Side-chain swaps in a minibinder against a UspA domain protein

The target is a UspA domain-containing protein from Clostridiaceae bacterium.

Target sequence: MKTRKQERKKTVLVWVTNPDACQSIVSAGRKLADDNKVELVIVSIQGSIKGDWNNRASDLKKLSEAAKSADAELTVVYSDDMYEAAHDTIKRFKPMIMVTGLPGNLGAGSFLEQIMNMAPGVPIYSVDMKENMKRLDTISLRIS

Starting binder sequence: SEAEELFEELITLFKRLVNQLPSVPKKLSPRFRRILKEFEKKVKEYKEMVSSDSEELKFYEQSLEFFKKEAAQQ

The predicted pose of the binder on its target:
């Protein structure tokens, strides 16, 4: 007889890199979470807080307001090792879908490509400011 | 120095408070309130040790204001 699995419920995970421009991304994530009857998690990986003081409190406030408006769980990680932080986050939340903003600030071998490798088979969607969604793949990241 | 030790303690408390935010599903935990009270005390101590223009102090004061606002919501 196997013991019952001790697993967190699956989620829709929204990656927020720009707290000032996250409303469309969070809104899209809420719709996806509702459609799939799962919880919505907003995650922001910030660099170490031993610097860049000017906007850190304001950014946290903006992230909190966005999470509240979407009835979402918020996680903020302060780390200079973005890949380790992302890996731990994916392992913790076990997303069935991931959502992000436009990939224009990322290179082909960048954060999003690494996230795709960390969660193979999990679809990733980019969302623009008008809430248009596009599924990402490795070729799309390199061309865009 | 005492100010450097207090700075590191404040960073630790800040991270603990942030970590409690996802677990506040519209109700404030007693643990959050205890950490916040300690954070506020140490911010006041830090303020006495550094320049009023300190960027670190501004960050802690803005963070304190934010967490106190969160604590006031039901």
């Amino acid at each position: 007889m196997k013991t019952r699995k001790q697993e967190r419920k699956k989620t829709v995970l929204v990656w927020v890199t720009n707290p000032d421009a996250c409303q469309s991304i969070v809104s899209a994530g809420r719709k996806l979470a509702d459609d799939n009857k799962v919880e919505l998690v907003i995650v922001s990986i910030q660099g170490s807080i031993k610097g860049d003081w000017n906007n850190r409190a304001s950014d946290l406030k903006k992230l909190s307001e966005a999470a509240k408006s979407a009835d979402a769980e918020l996680t903020v990680v302060y780390s200079d090792d973005m890949y380790e932080a992302a890996h731990d986050t994916i392992k913790r939340f076990k997303p069935m879908i991931m959502v992000t903003g436009l990939p224009g600030n990322l290179g082909a071998g960048s954060f999003l490509e690494q996230i795709m490798n960390m969660a193979p088979g999990v679809p990733i969607y980019s969302v623009d400011m008008k809430e248009n969604m596009k599924r990402l793949d490795t070729i799309s990241l390199r061309i865009s | 120095s005492e100010a450097e030790e207090l700075f590191e303690e404040l960073i630790t408390l800040f991270k603990r408070l942030v970590n409690q935010l996802p677990s506040v599903p519209k109700k404030l935990s007693p643990r959050f309130r205890r950490i916040l009270k300690e954070f506020e005390k140490k911010v006041k101590e830090y303020k006495e040790m550094v320049s009023s223009d300190s960027e670190e102090l501004k960050f802690y004061e803005q963070s304190l204001e934010f967490f106190k606002k969160e604590a006031a919501q039901q």

Every structure here, and every gain, loss or lack of change, is computed rather than measured.

What does p.Gln62Lys + p.Phe66Leu + p.Glu70Lys do in the binder's third helix? Result: predicted affinity is far lower, so the starting design remains the parent. No reliable bound structure emerges. In the parent, Gln62 grazes target Asn54 and Ala57, Phe66 lies against target Leu60, Lys61 and Ser64, and Glu70 forms a salt bridge with target Lys68. Losing the ring and bringing positive charge toward target lysines are both plausible causes.

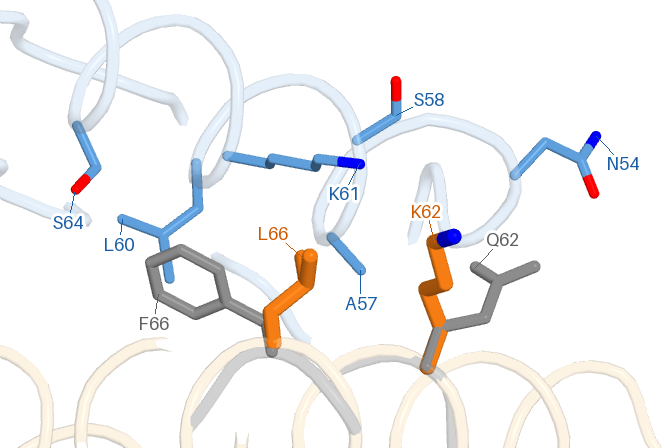
Swaps p.Phe66Leu + p.Gln62Lys on the parent's pose near target Ala57, Leu60 and Lys61, with old side chains gray, new ones orange and target residues blue. Throughout, dashed lines are the polar contacts of just the one model drawn; the text follows the consensus of the predictions, so the two can differ.

How does p.Lys15Tyr + p.Ser23Gln + p.Ser29Thr + p.Glu56Arg fare? Result: it is predicted to improve binding and becomes the parent. In the first helix, Tyr15 keeps lysine's contacts with target Ile49 and Tyr78 and adds a hydrogen bond to the Ile49 backbone. In the loop, the longer Gln23 reaches the backbone of target Leu74, while Thr29 stays uninvolved. Binder Arg56 rests on target Trp53, as glutamate did. The new hydrogen bonds may outweigh the contacts that binder Val18 loses with target Leu60 and Val76.

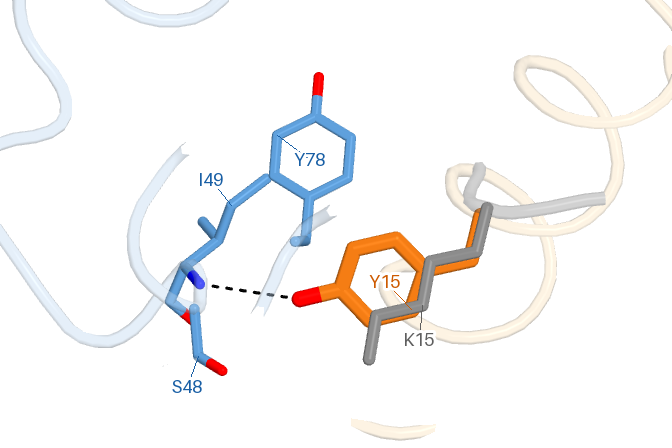
Swap p.Lys15Tyr beside target Ser48, Ile49 and Tyr78.

What follows from p.Ile11Val + p.Tyr15His + p.Phe66Val? Result: predicted binding is greatly reduced, and the parent stays. The complex cannot be modelled with confidence. Every swap shrinks a contact residue: Ile11 and Tyr15 cover target Ile49, and Phe66 covers target Leu60. Lost packing is a reasonable inference, though the blame cannot be divided.

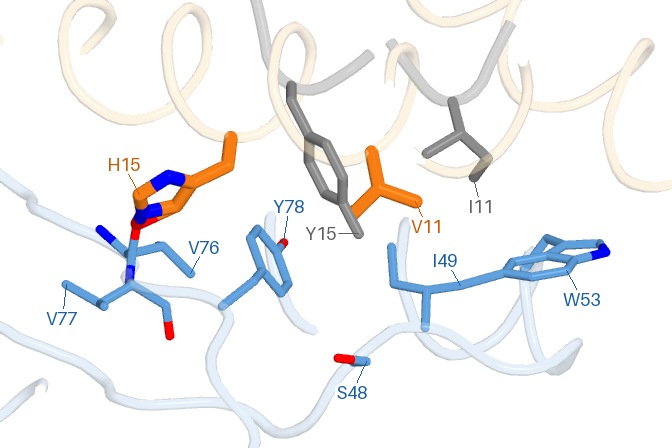
Swaps p.Tyr15His + p.Ile11Val near target Ile49, Trp53 and Tyr78.

What about p.Phe7Tyr + p.Ile11Leu + p.Lys26Arg? Result: the variant is predicted to weaken binding sharply and is dropped. Its placement on the target is uncertain. The parent's Phe7 touches target Trp53, Ile11 touches target Ile49, and loop residue Lys26 has no lasting partner. These are chemically mild swaps, and the contacts do not explain so large a loss.

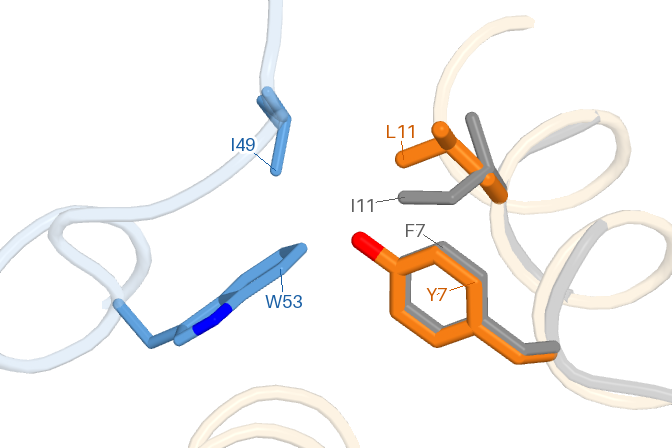
Swaps p.Phe7Tyr + p.Ile11Leu on the parent's pose beside target Ile49 and Trp53.

How does the loop respond to p.Val24Ala + p.Pro25Lys + p.Leu28Ala? Result: predicted affinity is far higher, and this is the new parent. Pro25 had no steady partner, whereas Lys25 lies against target Asp71 and forms a salt bridge with it. Ala24 keeps valine's contact with that aspartate, position 28 still has no partner, and binder Gln62 settles onto target Ala57. The charge pair is an attractive explanation, but removing proline and trimming its neighbours may also let the loop fit better.

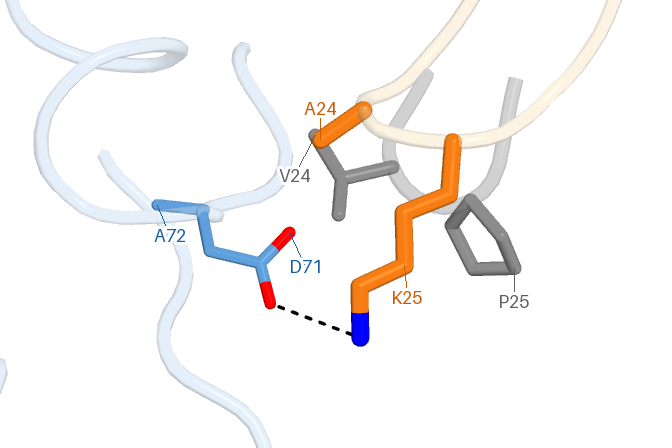
Swaps p.Val24Ala + p.Pro25Lys beside target Asp71 and Ala72.

What happens with p.Val18Glu + p.Ala24Tyr + p.Lys25Asn + p.Glu55Val? Result: these swaps are expected to reduce affinity greatly and are not kept. No dependable pose is found. In this parent, first-helix Val18 sits on target Leu60 and Tyr78, an oily patch where a carboxylate would be costly to bury. Asn25 also lacks the charge to pair with target Asp71, while Tyr24 adds bulk beside it and Val55 replaces a contact with target Trp53.

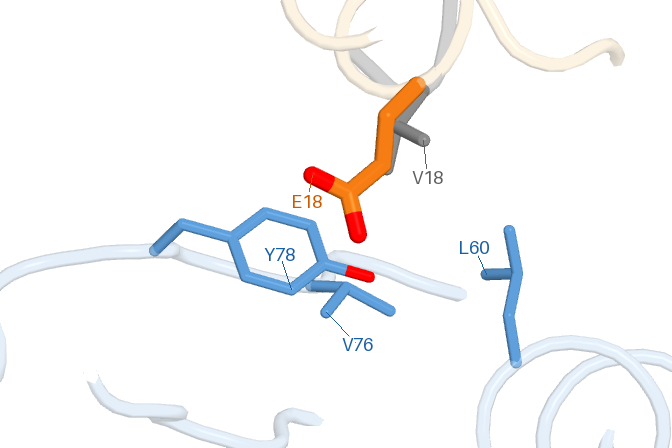
Swap p.Val18Glu on the parent's pose near target Leu60, Val76 and Tyr78.

What is the effect of p.Glu55Asp + p.Phe59Gln + p.Phe66Leu in the third helix? Result: it is predicted to impair binding severely, leaving the parent in place. The model cannot settle on a complex. Binder Phe59 spans target Ile49, Trp53, Arg56 and Ala57, a broad surface that polar glutamine would probably cover poorly. The variant also removes the ring at 66 and shortens residue 55 beside target Trp53.

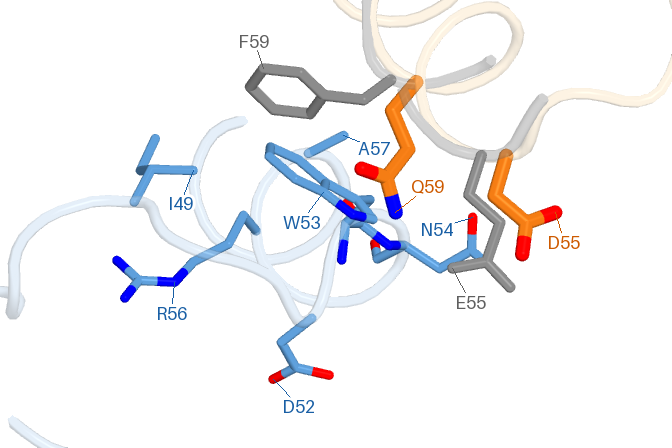
Swaps p.Phe59Gln + p.Glu55Asp on the parent's pose near target Ile49, Trp53, Arg56 and Ala57.

Where does p.Gln62Lys + p.Phe66Leu + p.Phe67Leu + p.Glu70Lys lead? Result: predicted affinity falls steeply, and the swaps are discarded. There is no trustworthy structure to inspect. Both parental phenylalanines contact target Leu60, and Glu70 engages target Ser64 and Lys68. Three of these swaps also appeared in the first variant, so the improved loop apparently cannot make up for this group.

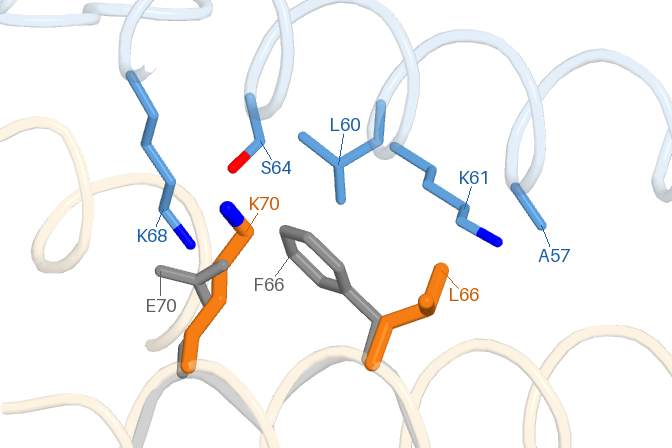
Swaps p.Phe66Leu + p.Glu70Lys on the parent's pose near target Leu60, Lys61, Ser64 and Lys68.

How does p.Phe14Val + p.Glu55Met + p.Gln62Leu + p.Glu70Tyr compare? Result: predicted binding is much reduced, and the parent stands. The binding arrangement is unresolved. First-helix Phe14 bridges target Ile49, Leu60 and Tyr78, a span probably beyond valine, and Tyr70 cannot form a salt bridge with target Lys68. Oilier residues at 55 and 62, beside target Trp53 and Ala57, do not rescue the combination.

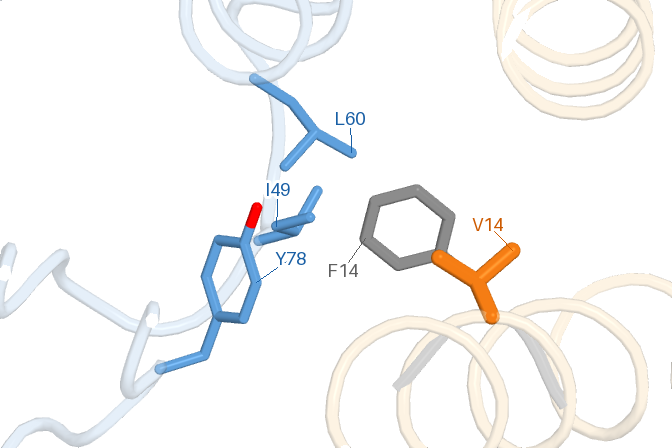
Swap p.Phe14Val on the parent's pose among target Ile49, Leu60 and Tyr78.

What comes of p.Phe7Val + p.Ile11Val + p.Lys69Glu? Result: predicted binding is essentially unchanged, so the parent is retained. Val7 still touches target Trp53, and Val11 contacts that tryptophan in place of Ile49. In the third helix, Glu69 forms a salt bridge with target Lys61, where lysine had no partner. Binder Tyr60 also reaches target Trp53, but Glu55 leaves it, and the loop loses Lys25's salt bridge and Gln23's packing on target Glu73. Gains and losses may cancel.

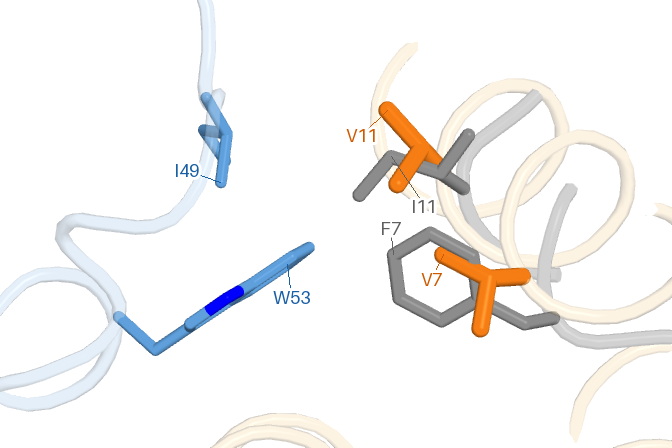
Swaps p.Ile11Val + p.Phe7Val beside target Ile49 and Trp53.

What does p.Val18Ile + p.Lys25Tyr + p.Gln73His bring? Result: predicted affinity is much lower, and the variant is set aside. Ile18 keeps valine's contacts with target Leu60 and Tyr78. Tyr25 trades the salt bridge to target Asp71 for a hydrogen bond, and His73, near the binder's end, loses glutamine's hydrogen bond to target Lys68. Binder Phe66 and Phe67 also slip from target Lys61 and Leu60, respectively. The cost may therefore be spread across the interface.

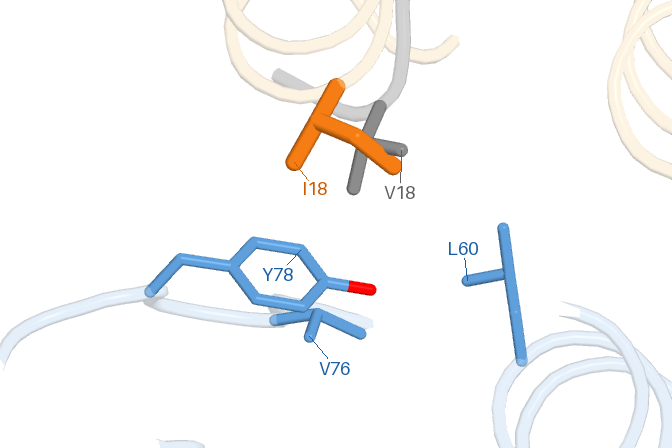
Swap p.Val18Ile near target Leu60, Val76 and Tyr78.

And p.Tyr15Leu + p.Lys25Gln + p.Glu70Asp? Result: the set is predicted to weaken binding greatly and is not carried forward. Leu15 still touches target Tyr78 but loses both the packing and the backbone hydrogen bond at Ile49. Neutral Gln25 only brushes target Lys68 and Asp71. Since Asp70 preserves glutamate's bonds to target Ser64 and Lys68, positions 15 and 25 are the likelier causes.

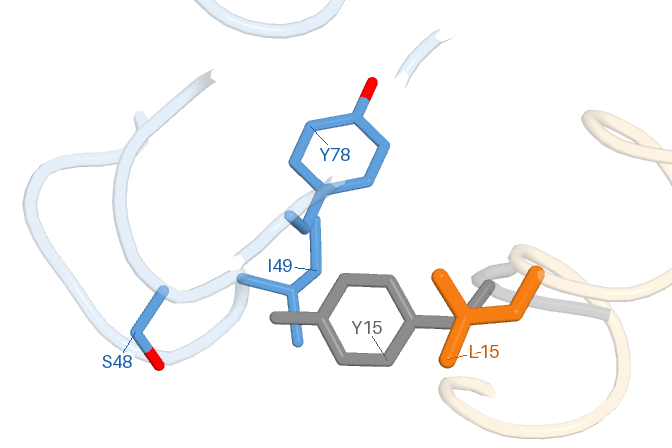
Swap p.Tyr15Leu beside target Ser48, Ile49 and Tyr78.

What should we expect from p.Phe7Tyr + p.Glu55Asp + p.Gln62Glu + p.Phe66Tyr? Result: predicted binding is sharply reduced, and the parent is kept. No convincing complex forms in the model. The swaps alter residues facing target Trp53, Ala57 and Leu60. Tyr66 retains a ring, but its hydroxyl may fit poorly there. Every variant so far that replaces Phe66 has lost a reliable pose, although none changes it alone.

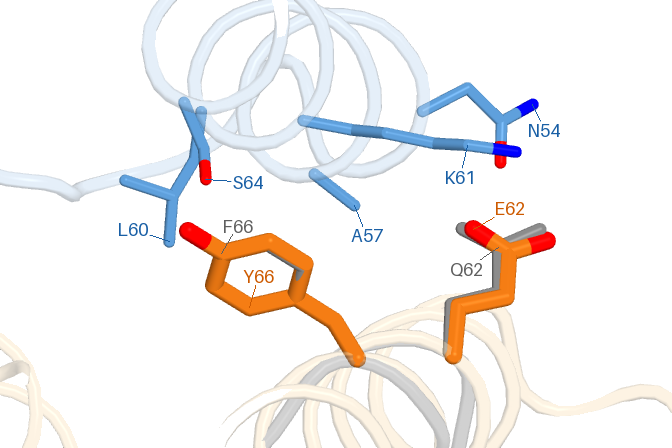
Swaps p.Phe66Tyr + p.Gln62Glu on the parent's pose near target Ala57, Leu60, Lys61 and Ser64.

How does the binder take p.Phe7Ile + p.Ile11Glu + p.Phe59Trp? Result: the swaps are expected to reduce affinity by a wide margin and are left behind. Ile7 loses touch with target Trp53, and Glu11 sets a charge against nonpolar target Ile49. Though larger than phenylalanine, Trp59 keeps only target Trp53, giving up Ile49, Arg56 and Ala57, which suggests a poor fit. Binder Gln62 and Gln73 also lose their contacts.

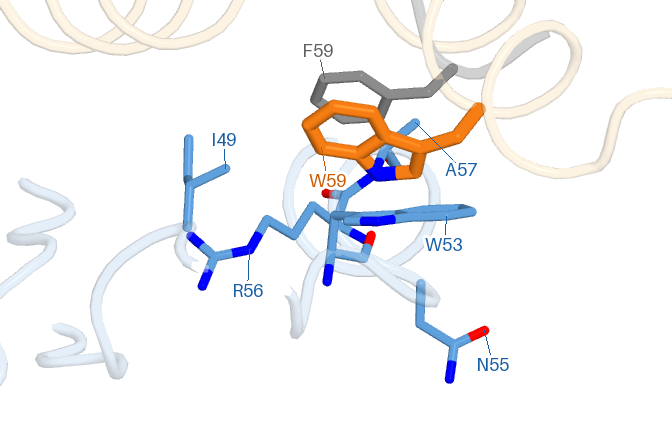
Swap p.Phe59Trp near target Ile49, Trp53, Arg56 and Ala57.

What about p.Phe7Leu + p.Leu21Trp + p.Glu55Arg + p.Ser63Ala? Result: the variant is predicted to impair binding heavily and does not replace the parent. Its bound position is unclear. The parent's loop residue Leu21 just skims target Leu60 and Leu74, as Ser63 does target Ala57, while Phe7 and Glu55 touch target Trp53. Tryptophan may crowd the loop, or Arg55 may disturb the packing, but the contacts cannot decide this.

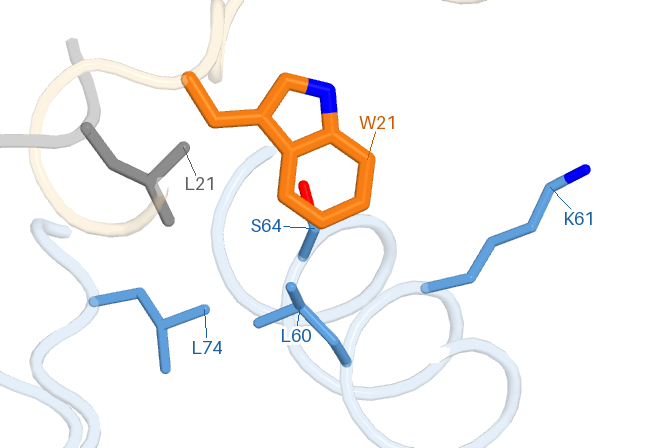
Swap p.Leu21Trp near target Leu60, Lys61, Ser64 and Leu74.

How does p.Phe14Trp + p.Ala24Leu + p.Glu55Gln turn out? Result: predicted affinity drops greatly, and the parent stays. Trp14 holds target Ile49 and Tyr78 but loses Leu60, while binder Ile11 and Gln62 come away from target Ile49 and Ala57. Leu24 adds target Lys68 to its Asp71 contact, and Gln55 remains on target Trp53. The bigger ring may disturb the surrounding fit more than the loop's new contact can repay.

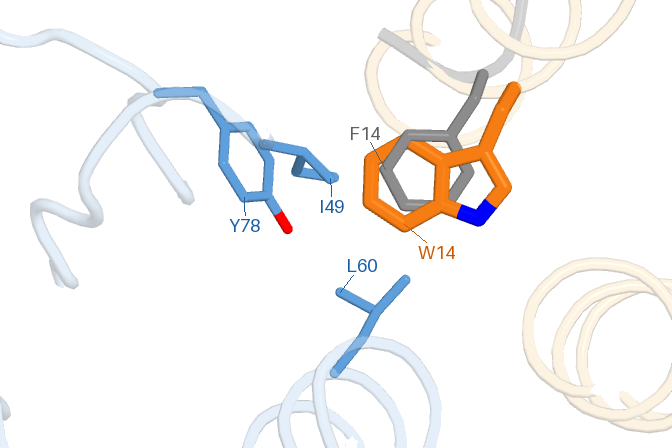
Swap p.Phe14Trp among target Ile49, Leu60 and Tyr78.

What does p.Phe7Ile + p.Tyr46Phe + p.Lys69Glu do? Result: it is predicted to strengthen binding and becomes the parent. Glu69 gains a salt bridge with target Lys61. Ile7 leaves target Trp53, and second-helix residue 46 has no steady target contact before or after. Binder Tyr15 and Gln62 stop packing against target Ile49 and Ala57. The new charge pair is the most visible gain, but it also appeared in the variant with unchanged predicted binding, so it cannot take sole credit.

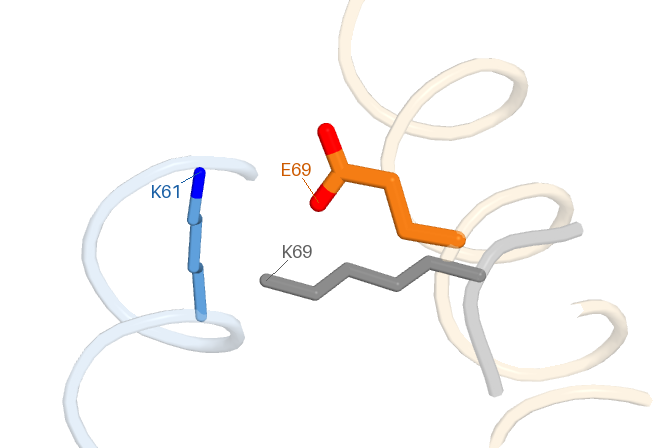
Swap p.Lys69Glu beside target Lys61.

This last variant is the best overall, with a confidently modelled interface and far higher predicted affinity than the start. It carries p.Phe7Ile + p.Lys15Tyr + p.Ser23Gln + p.Val24Ala + p.Pro25Lys + p.Leu28Ala + p.Ser29Thr + p.Tyr46Phe + p.Glu56Arg + p.Lys69Glu.

Final binder sequence: SEAEELIEELITLFYRLVNQLPQAKKKATPRFRRILKEFEKKVKEFKEMVSSDSERLKFYEQSLEFFKEEAAQQ

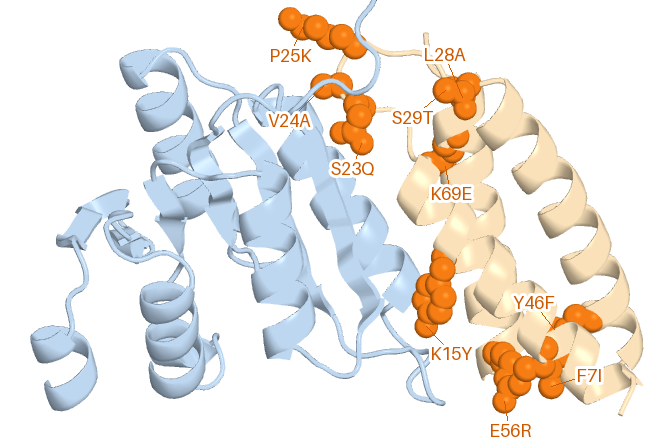
The whole final complex, with the target pale blue, the binder pale orange and side chains that differ from the start as orange spheres.

What, then, does this target want? The predictions favor close nonpolar packing over target Ile49, Trp53, Leu60 and Tyr78, supplied by phenylalanines at binder positions 14, 59, 66 and 67 and branched side chains at 11 and 18. The long side chains of binder Glu55 and Arg56 also rest on target Trp53, while position 7 can do without a ring.

Around that core, the predictions favor matched polar partners. Binder Tyr15 and Gln23 hydrogen-bond to the backbone of target Ile49 and Leu74. Binder Lys25, next to a small Ala24, pairs with target Asp71. Acids at binder 69 and 70 meet target Lys61 and Lys68, with binder Gln73 also bonding to Lys68.

They disfavor shrinking the central phenylalanines, enlarging 14 or 59 to tryptophan, placing acids at 11 or 18, and removing the positive charge at 25 or the negative charge at 70. Because every variant combines several swaps, these preferences are inferences from groups of changes.